# Side-chain replacements in a minibinder against a pomegranate glucosyltransferase-like protein

A tryptophan on a pairing strand marked the binding site on the 7-deoxyloganetin glucosyltransferase-like protein of Punica granatum, alongside a leucine-rich helix bearing basic residues. All structures and outcomes described here were computed, and none was measured.

Target sequence: MASNRSSMKHHVVCLPIPTQSHISAMLKLAKLLHHRGLCITFVNTEFNHRRMLDAEGPMFLSDLPFGLQFVAIPDGLPPSQANATQDIVSLCESTRFLMGAPFCTLIGDLNEMAGSGSGLIPPVSCIMADGFMTFCAYPASETFGIPVVNLWTIAACALMGLMHYPKLKEKGLTPPKGKP

Starting binder sequence: HHPISDEEVEDFRPLGAAAAEIIKPPFLEELDLLHIVLEVIAELARLFISQESYNKLQAKFAEFEAATTDEEKARILEEVMEIFQEAFEEALNN

Backbone model:
Amino acid sequence: MASNRSSMKHHVVCLPIPTQSHISAMLKLAKLLHHRGLCITFVNTEFNHRRMLDAEGPMFLSDLPFGLQFVAIPDGLPPSQANATQDIVSLCESTRFLMGAPFCTLIGDLNEMAGSGSGLIPPVSCIMADGFMTFCAYPASETFGIPVVNLWTIAACALMGLMHYPKLKEKGLTPPKGKP
Amino acid sequence: HHPISDEEVEDFRPLGAAAAEIIKPPFLEELDLLHIVLEVIAELARLFISQESYNKLQAKFAEFEAATTDEEKARILEEVMEIFQEAFEEALNN
Repeated sequence: MASNRSSMKHHVVCLPIPTQSHISAMLKLAKLLHHRGLCITFVNTEFNHRRMLDAEGPMFLSDLPFGLQFVAIPDGLPPSQANATQDIVSLCESTRFLMGAPFCTLIGDLNEMAGSGSGLIPPVSCIMADGFMTFCAYPASETFGIPVVNLWTIAACALMGLMHYPKLKEKGLTPPKGKP
Repeated sequence: HHPISDEEVEDFRPLGAAAAEIIKPPFLEELDLLHIVLEVIAELARLFISQESYNKLQAKFAEFEAATTDEEKARILEEVMEIFQEAFEEALNN
């Protein structure tokens, strides 16, 4: 543990679409990247973070390997019970309009902590985002000069098409080709 | 044989094929990071894209390992992303 603390060169922030299927897939990817030696910050909404902790138990965070952490940001939605299902239309509104500012604050905080001299966790090197999450990732990318790697999945592309296909096409957020 | 098991790849089946796109140009000091990320994504996609596309990706990763300049490395990763885009389009049209 201690002998490896200063060896991590890169820090990847993982930002899934905040639905169970996308969270599960992005987390598997995040764990594979961590196994390859990358420092990982996995971003939950506060709602999903509470649900994860309730499901995993009190030792979950303390048992995490070095260089893998979970952080929570608000989704801007009204409070709901931890065992409730959030409405998909509200989640789309949250990811498009409400989560960008908290996400930028998180990236700034992570970089400030890296610069404050702990030396163990490097500054953020890249944001790995589900394709729909570019509304959150792009402002942070522009503000901090951090590249974004978009993970395009069939489920994410279907959601993007339902919401705002013309705008997403302008920014290269849609699949390369779909049916006319 | 593979860096990750077929079982681990099959866990991605509910989401379908994956592709990567870099929205901003890579910073030169980040090329090794992007290489690692793209290799992992290729392995997670291997059961959902064509064998031809997978083989093209693996050939490009080998070219990256052999490259000696950052300009060559960056060009190769851009080509990797183009191959991913093409492979993803094929998967969507299937």

In the starting model, the 94-residue binder paired its strand with target V148, N150 and W152. Its first two helices met the target helix carrying K28, L32 and R36, and its fourth lay against target W152, T153, I154 and C157. Each variant was compared with the current lead, initially this design.

## 1. E30N

The E30N variant was predicted to bind far more strongly than the starting design. In the binder's second helix, glutamate had hydrogen-bonded to target H10 and rested against S125. Asparagine bonded to the target S125 backbone instead, and binder P25 gained contact with target G145. A shorter, neutral amide may have suited that backbone better. This variant became the current lead.

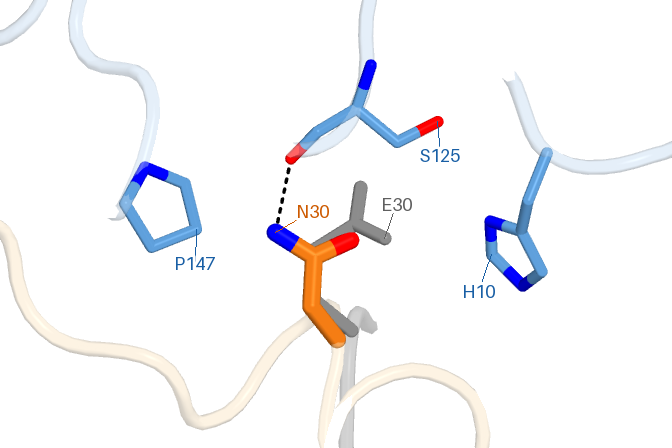
E30N near target H10, S125 and P147, with the old side chain gray, the new one orange and target residues blue. Here and below, any dashes link polar atoms that lie close in one sampled model; the description keeps to bonds found in a majority of the models.

## 2. I22V

With I22V included, predicted binding fell far below that of the current lead. This strand residue only grazed target V148 and V149 in either form, with valine also brushing P147, while binder A17 gained contact with target I154. These contacts did not explain so large a loss. Isoleucine was retained.

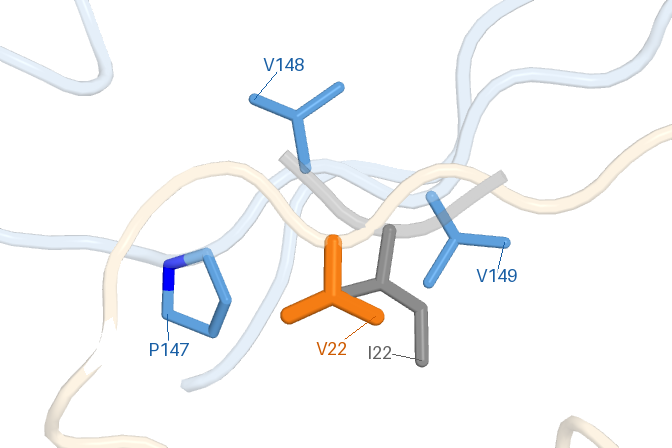
I22V beside target P147, V148 and V149.

## 3. P26G

Computed affinity was maintained following P26G. The loop proline had made no stable target contact, and glycine only skimmed target G145 and P147, suggesting a peripheral position. The current lead was unchanged.

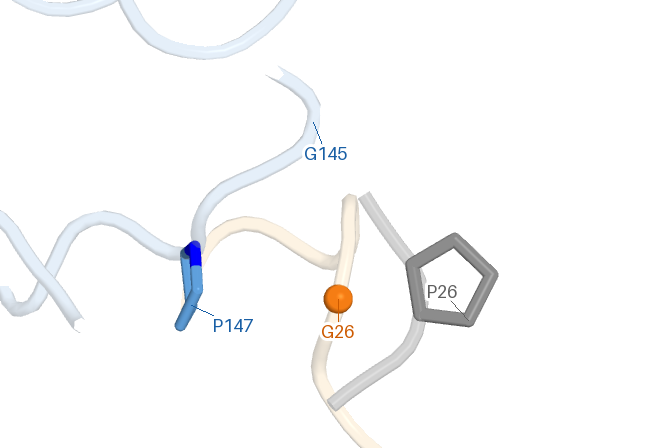
P26G near target G145 and P147, with the old binder laid onto the new pose.

## 4. N30S

N30S counted as a large setback for predicted binding. Serine lost the hydrogen bond to the target S125 backbone and found no steady substitute. The binder shifted, and its L15 and A17 lost their backbone bonds to target I154. Serine was perhaps too short where glutamate had been too long, and asparagine was kept.

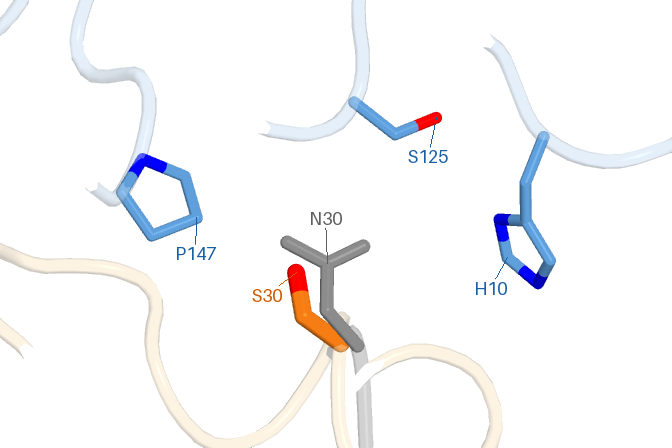
N30S with target H10, S125 and P147.

## 5. I23E

The modelled effect of I23E on binding was unfavorable. The strand isoleucine had lain against target Y138 and formed a backbone hydrogen bond with V148. Glutamate hardly reached the tyrosine, the bond disappeared, and the binder adopted a different pose. A charge probably suited this nonpolar contact poorly, and the replacement was dropped.

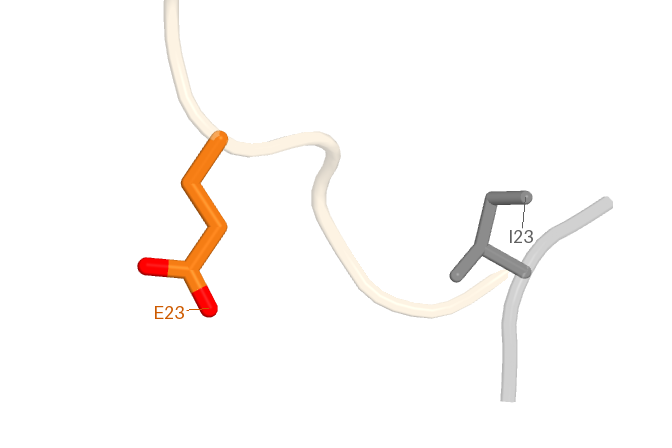
I23E, with the old binder laid onto the new pose.

## 6. F88M

The F88M variant appeared in the model to bind less strongly than the current lead. From the fourth helix, methionine preserved contacts with target W152, T153 and I154 but lost C157. Binder P25 and Q85 also parted from target G145 and P176, respectively. A flexible chain may have filled this patch less well than the phenyl ring, which was retained.

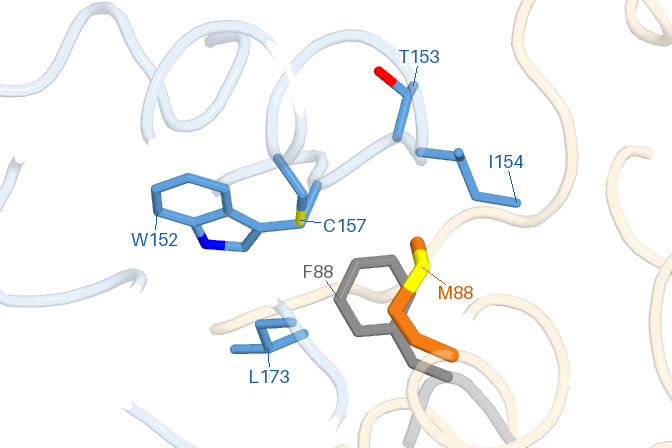
F88M among target W152, T153, I154, C157 and L173.

## 7. F12M

Carrying F12M, the binder was expected to underperform the current lead. Phenylalanine in the first helix had touched target A25 and K28, whereas methionine touched K28 and L32. Nearby, binder L15 lost its contact with target H22 and its backbone bonds to I154 and A155, suggesting that the ring helped seat this helix. Phenylalanine stayed.

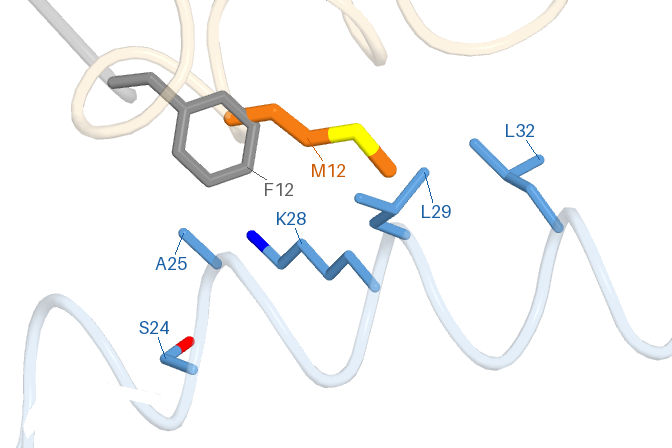
F12M against target A25, K28, L29 and L32.

## 8. I23S and V37I

Predicted affinity decreased following I23S and V37I together. Serine kept the strand's contact with target Y138 and backbone bond to V148, while isoleucine in the second helix met target L33 and V149 as valine had. Binder P25 lost contact with target G145. Reduced nonpolar surface at binder position 23 was a plausible cause, but this variant could not separate the replacements. Neither was adopted.

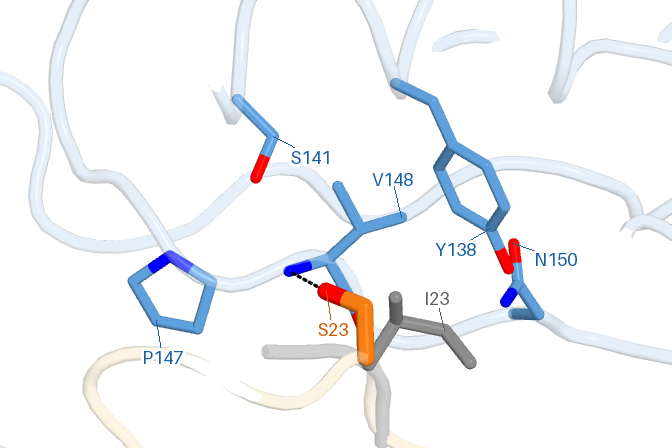
I23S near target Y138, S141, V148 and N150.

## 9. E21F

E21F was a loss for computed binding. Glutamate had joined the binder strand to target N150 through a backbone hydrogen bond, but phenylalanine scarcely touched that residue. The pose shifted, with binder I22 and K24 now pairing with target N150 and V148, and binder I23 leaving target Y138. The bulky ring may have pushed the strand out of register. Glutamate was kept.

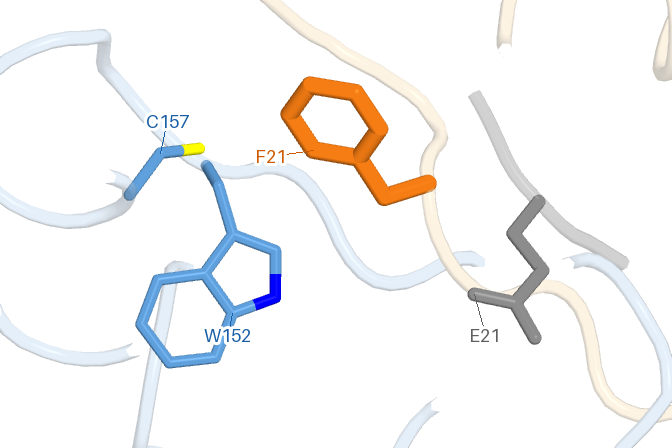
E21F near target W152 and C157, with the old binder laid onto the new pose.

## 10. L44A

The predicted effect of L44A on binding was favorable. Leucine in the second helix had pressed against target L29, which alanine only brushed. The first helix's contacts rearranged: binder F12 exchanged target A25 for L32, binder P14 gained target S21 and H22, and binder L15 lost target H22 and T153. Removing bulk may have let the helices settle more comfortably. This variant, carrying E30N and L44A, became the current lead.

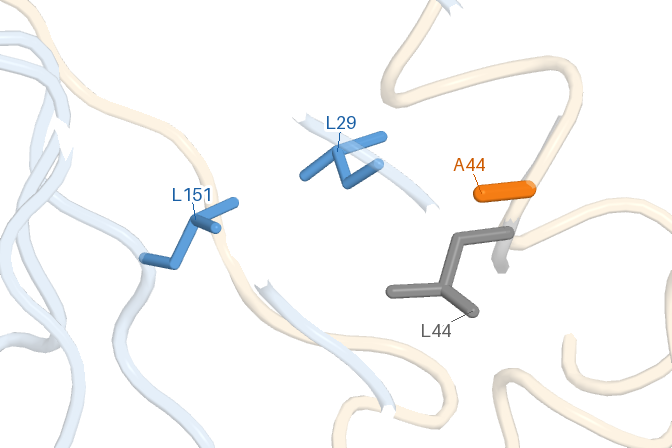
L44A facing target L29 and L151.

## 11. P26G and V37I

The variant combining P26G and V37I was predicted to bind about as strongly as the current lead. Glycine again skimmed target G145 and P147, and isoleucine added target V12 and C126 to valine's contacts. Binder L33 and L34 lost target C126, so packing may simply have been redistributed. Neither replacement was carried forward here, although their tolerance pointed tentatively to I23S as the liability in variant 8.

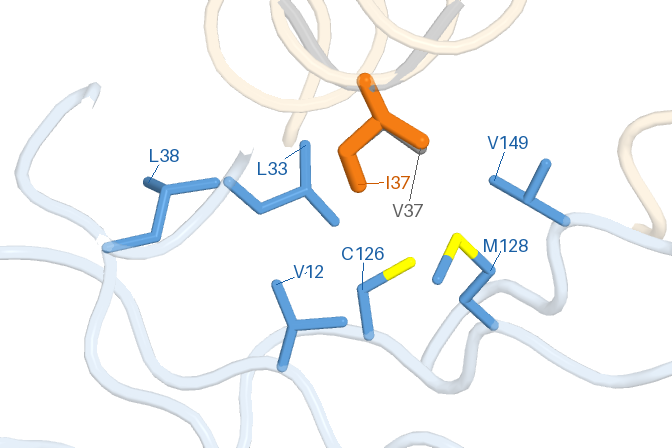
V37I among target V12, L33, C126 and V149.

## 12. F88Y

With F88Y present, modelled binding fell short of the current lead. Tyrosine kept target T153 and I154, added W152 and P176, and hydrogen-bonded to the T153 backbone. Like methionine, however, it lost target C157, suggesting that phenylalanine's fit there mattered more than added contacts. The current lead stood.

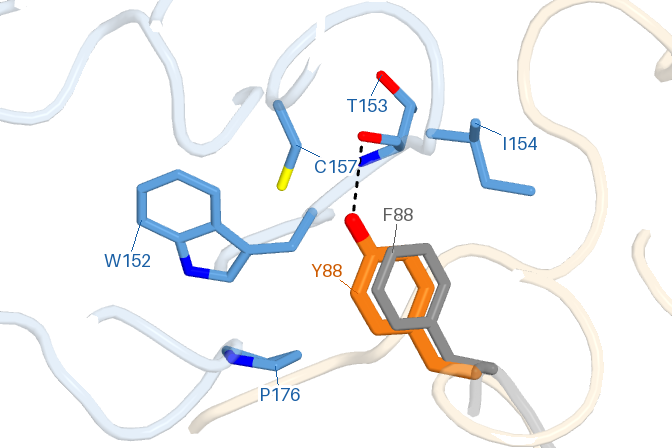
F88Y with target W152, T153, I154, C157 and P176.

## 13. A20V and P26G

Computed affinity increased following A20V and P26G. On the strand, alanine had lightly touched target N150 and L151, and valine extended this to V149. The loop glycine grazed target G145 and P147. Binder E21 gained a hydrogen bond to target Y138, while binder I23 and N30 gained contacts with target V148 and P147, respectively. Valine's preference for strands may have steadied the pairing, since P26G had been neutral earlier, but A20V was never tested alone. Both replacements entered the current lead.

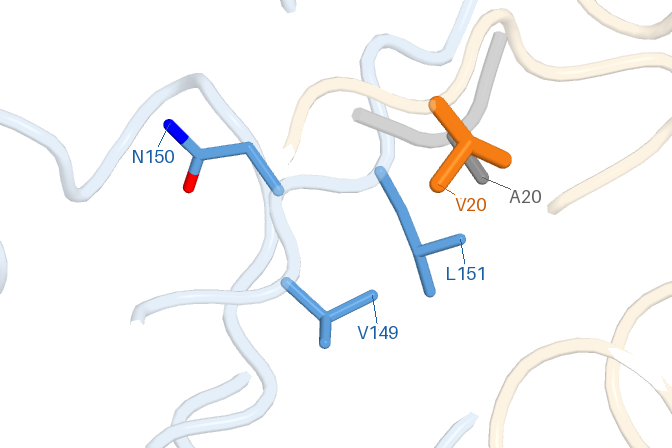
A20V alongside target V149, N150 and L151.

## 14. D11P and E21R

D11P with E21R was neutral for predicted binding. Proline in the first helix still touched target K28 but gave up aspartate's salt bridge. Arginine preserved the backbone bond to target N150, trading hydrogen bonds with Y138 and W152 for one to the T174 backbone and contact with P176. Gains and losses may have cancelled, or both may have been small. Neither replacement was kept.

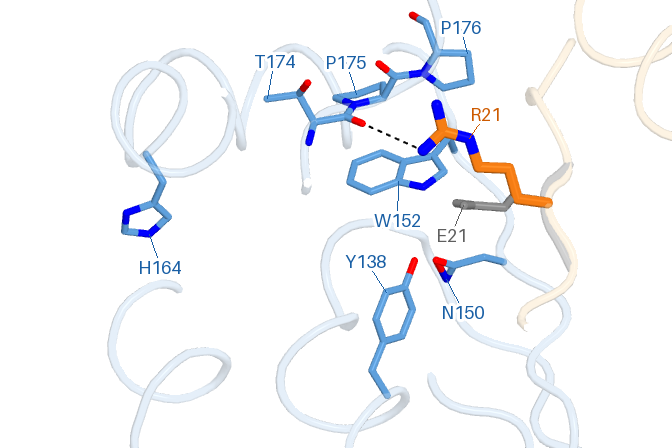
E21R near target Y138, N150, W152, T174 and P176.

## 15. D11T

The computed effect of D11T on binding was neutral. Threonine remained against target K28 without the salt bridge, implying that this charge pair contributed little. Contacts lost elsewhere, including that of binder I41 with target L29, carried no evident cost. Aspartate was retained.

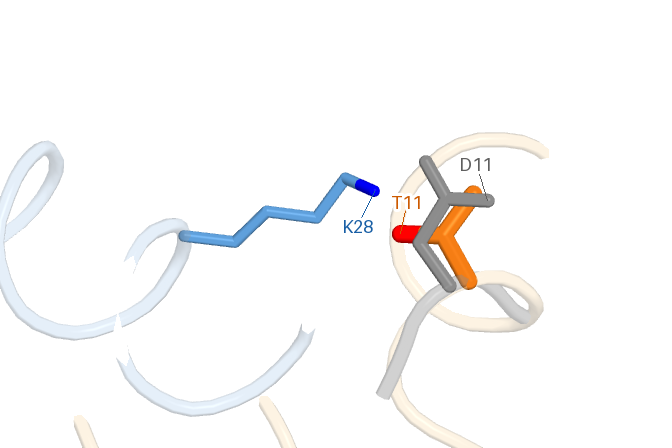
D11T beside target K28.

## Final design and target preferences

The best design overall was variant 13, carrying A20V, P26G, E30N and L44A. It ranked far above the start in predicted binding, and its interface was modelled with confidence.

Final binder sequence: HHPISDEEVEDFRPLGAAAVEIIKPGFLENLDLLHIVLEVIAEAARLFISQESYNKLQAKFAEFEAATTDEEKARILEEVMEIFQEAFEEALNN

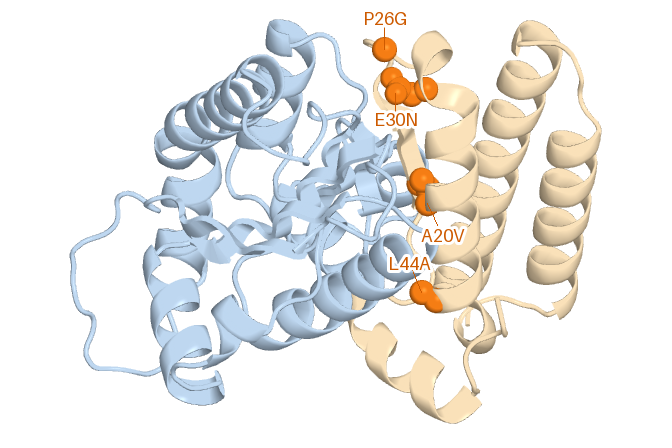
The final complex, with the target pale blue, the binder pale orange and side chains that differ from the start as orange spheres.

The predictions favored a binder strand held in register, with positions 19, 21 and 23 backbone-bonded to target W152, N150 and V148. On that strand they preferred isoleucine at 22 and 23, a long polar residue at 21, and valine at 20, tested only alongside glycine at 26. Around it, they favored phenylalanine at binder positions 12 and 88, asparagine at 30 near target S125 and P147, and a small residue at 44. Nonpolar binder L33, V37, V40 and I41 covered the target's hydrophobic face, whereas the salt bridge from binder position 11 appeared dispensable.

The costliest binder replacements in the models were valine at 22 and serine at 30, where glutamate also fared far worse than asparagine. The predictions further argued against glutamate and probably serine at 23, phenylalanine at 21, methionine at 12 or 88, and tyrosine at 88.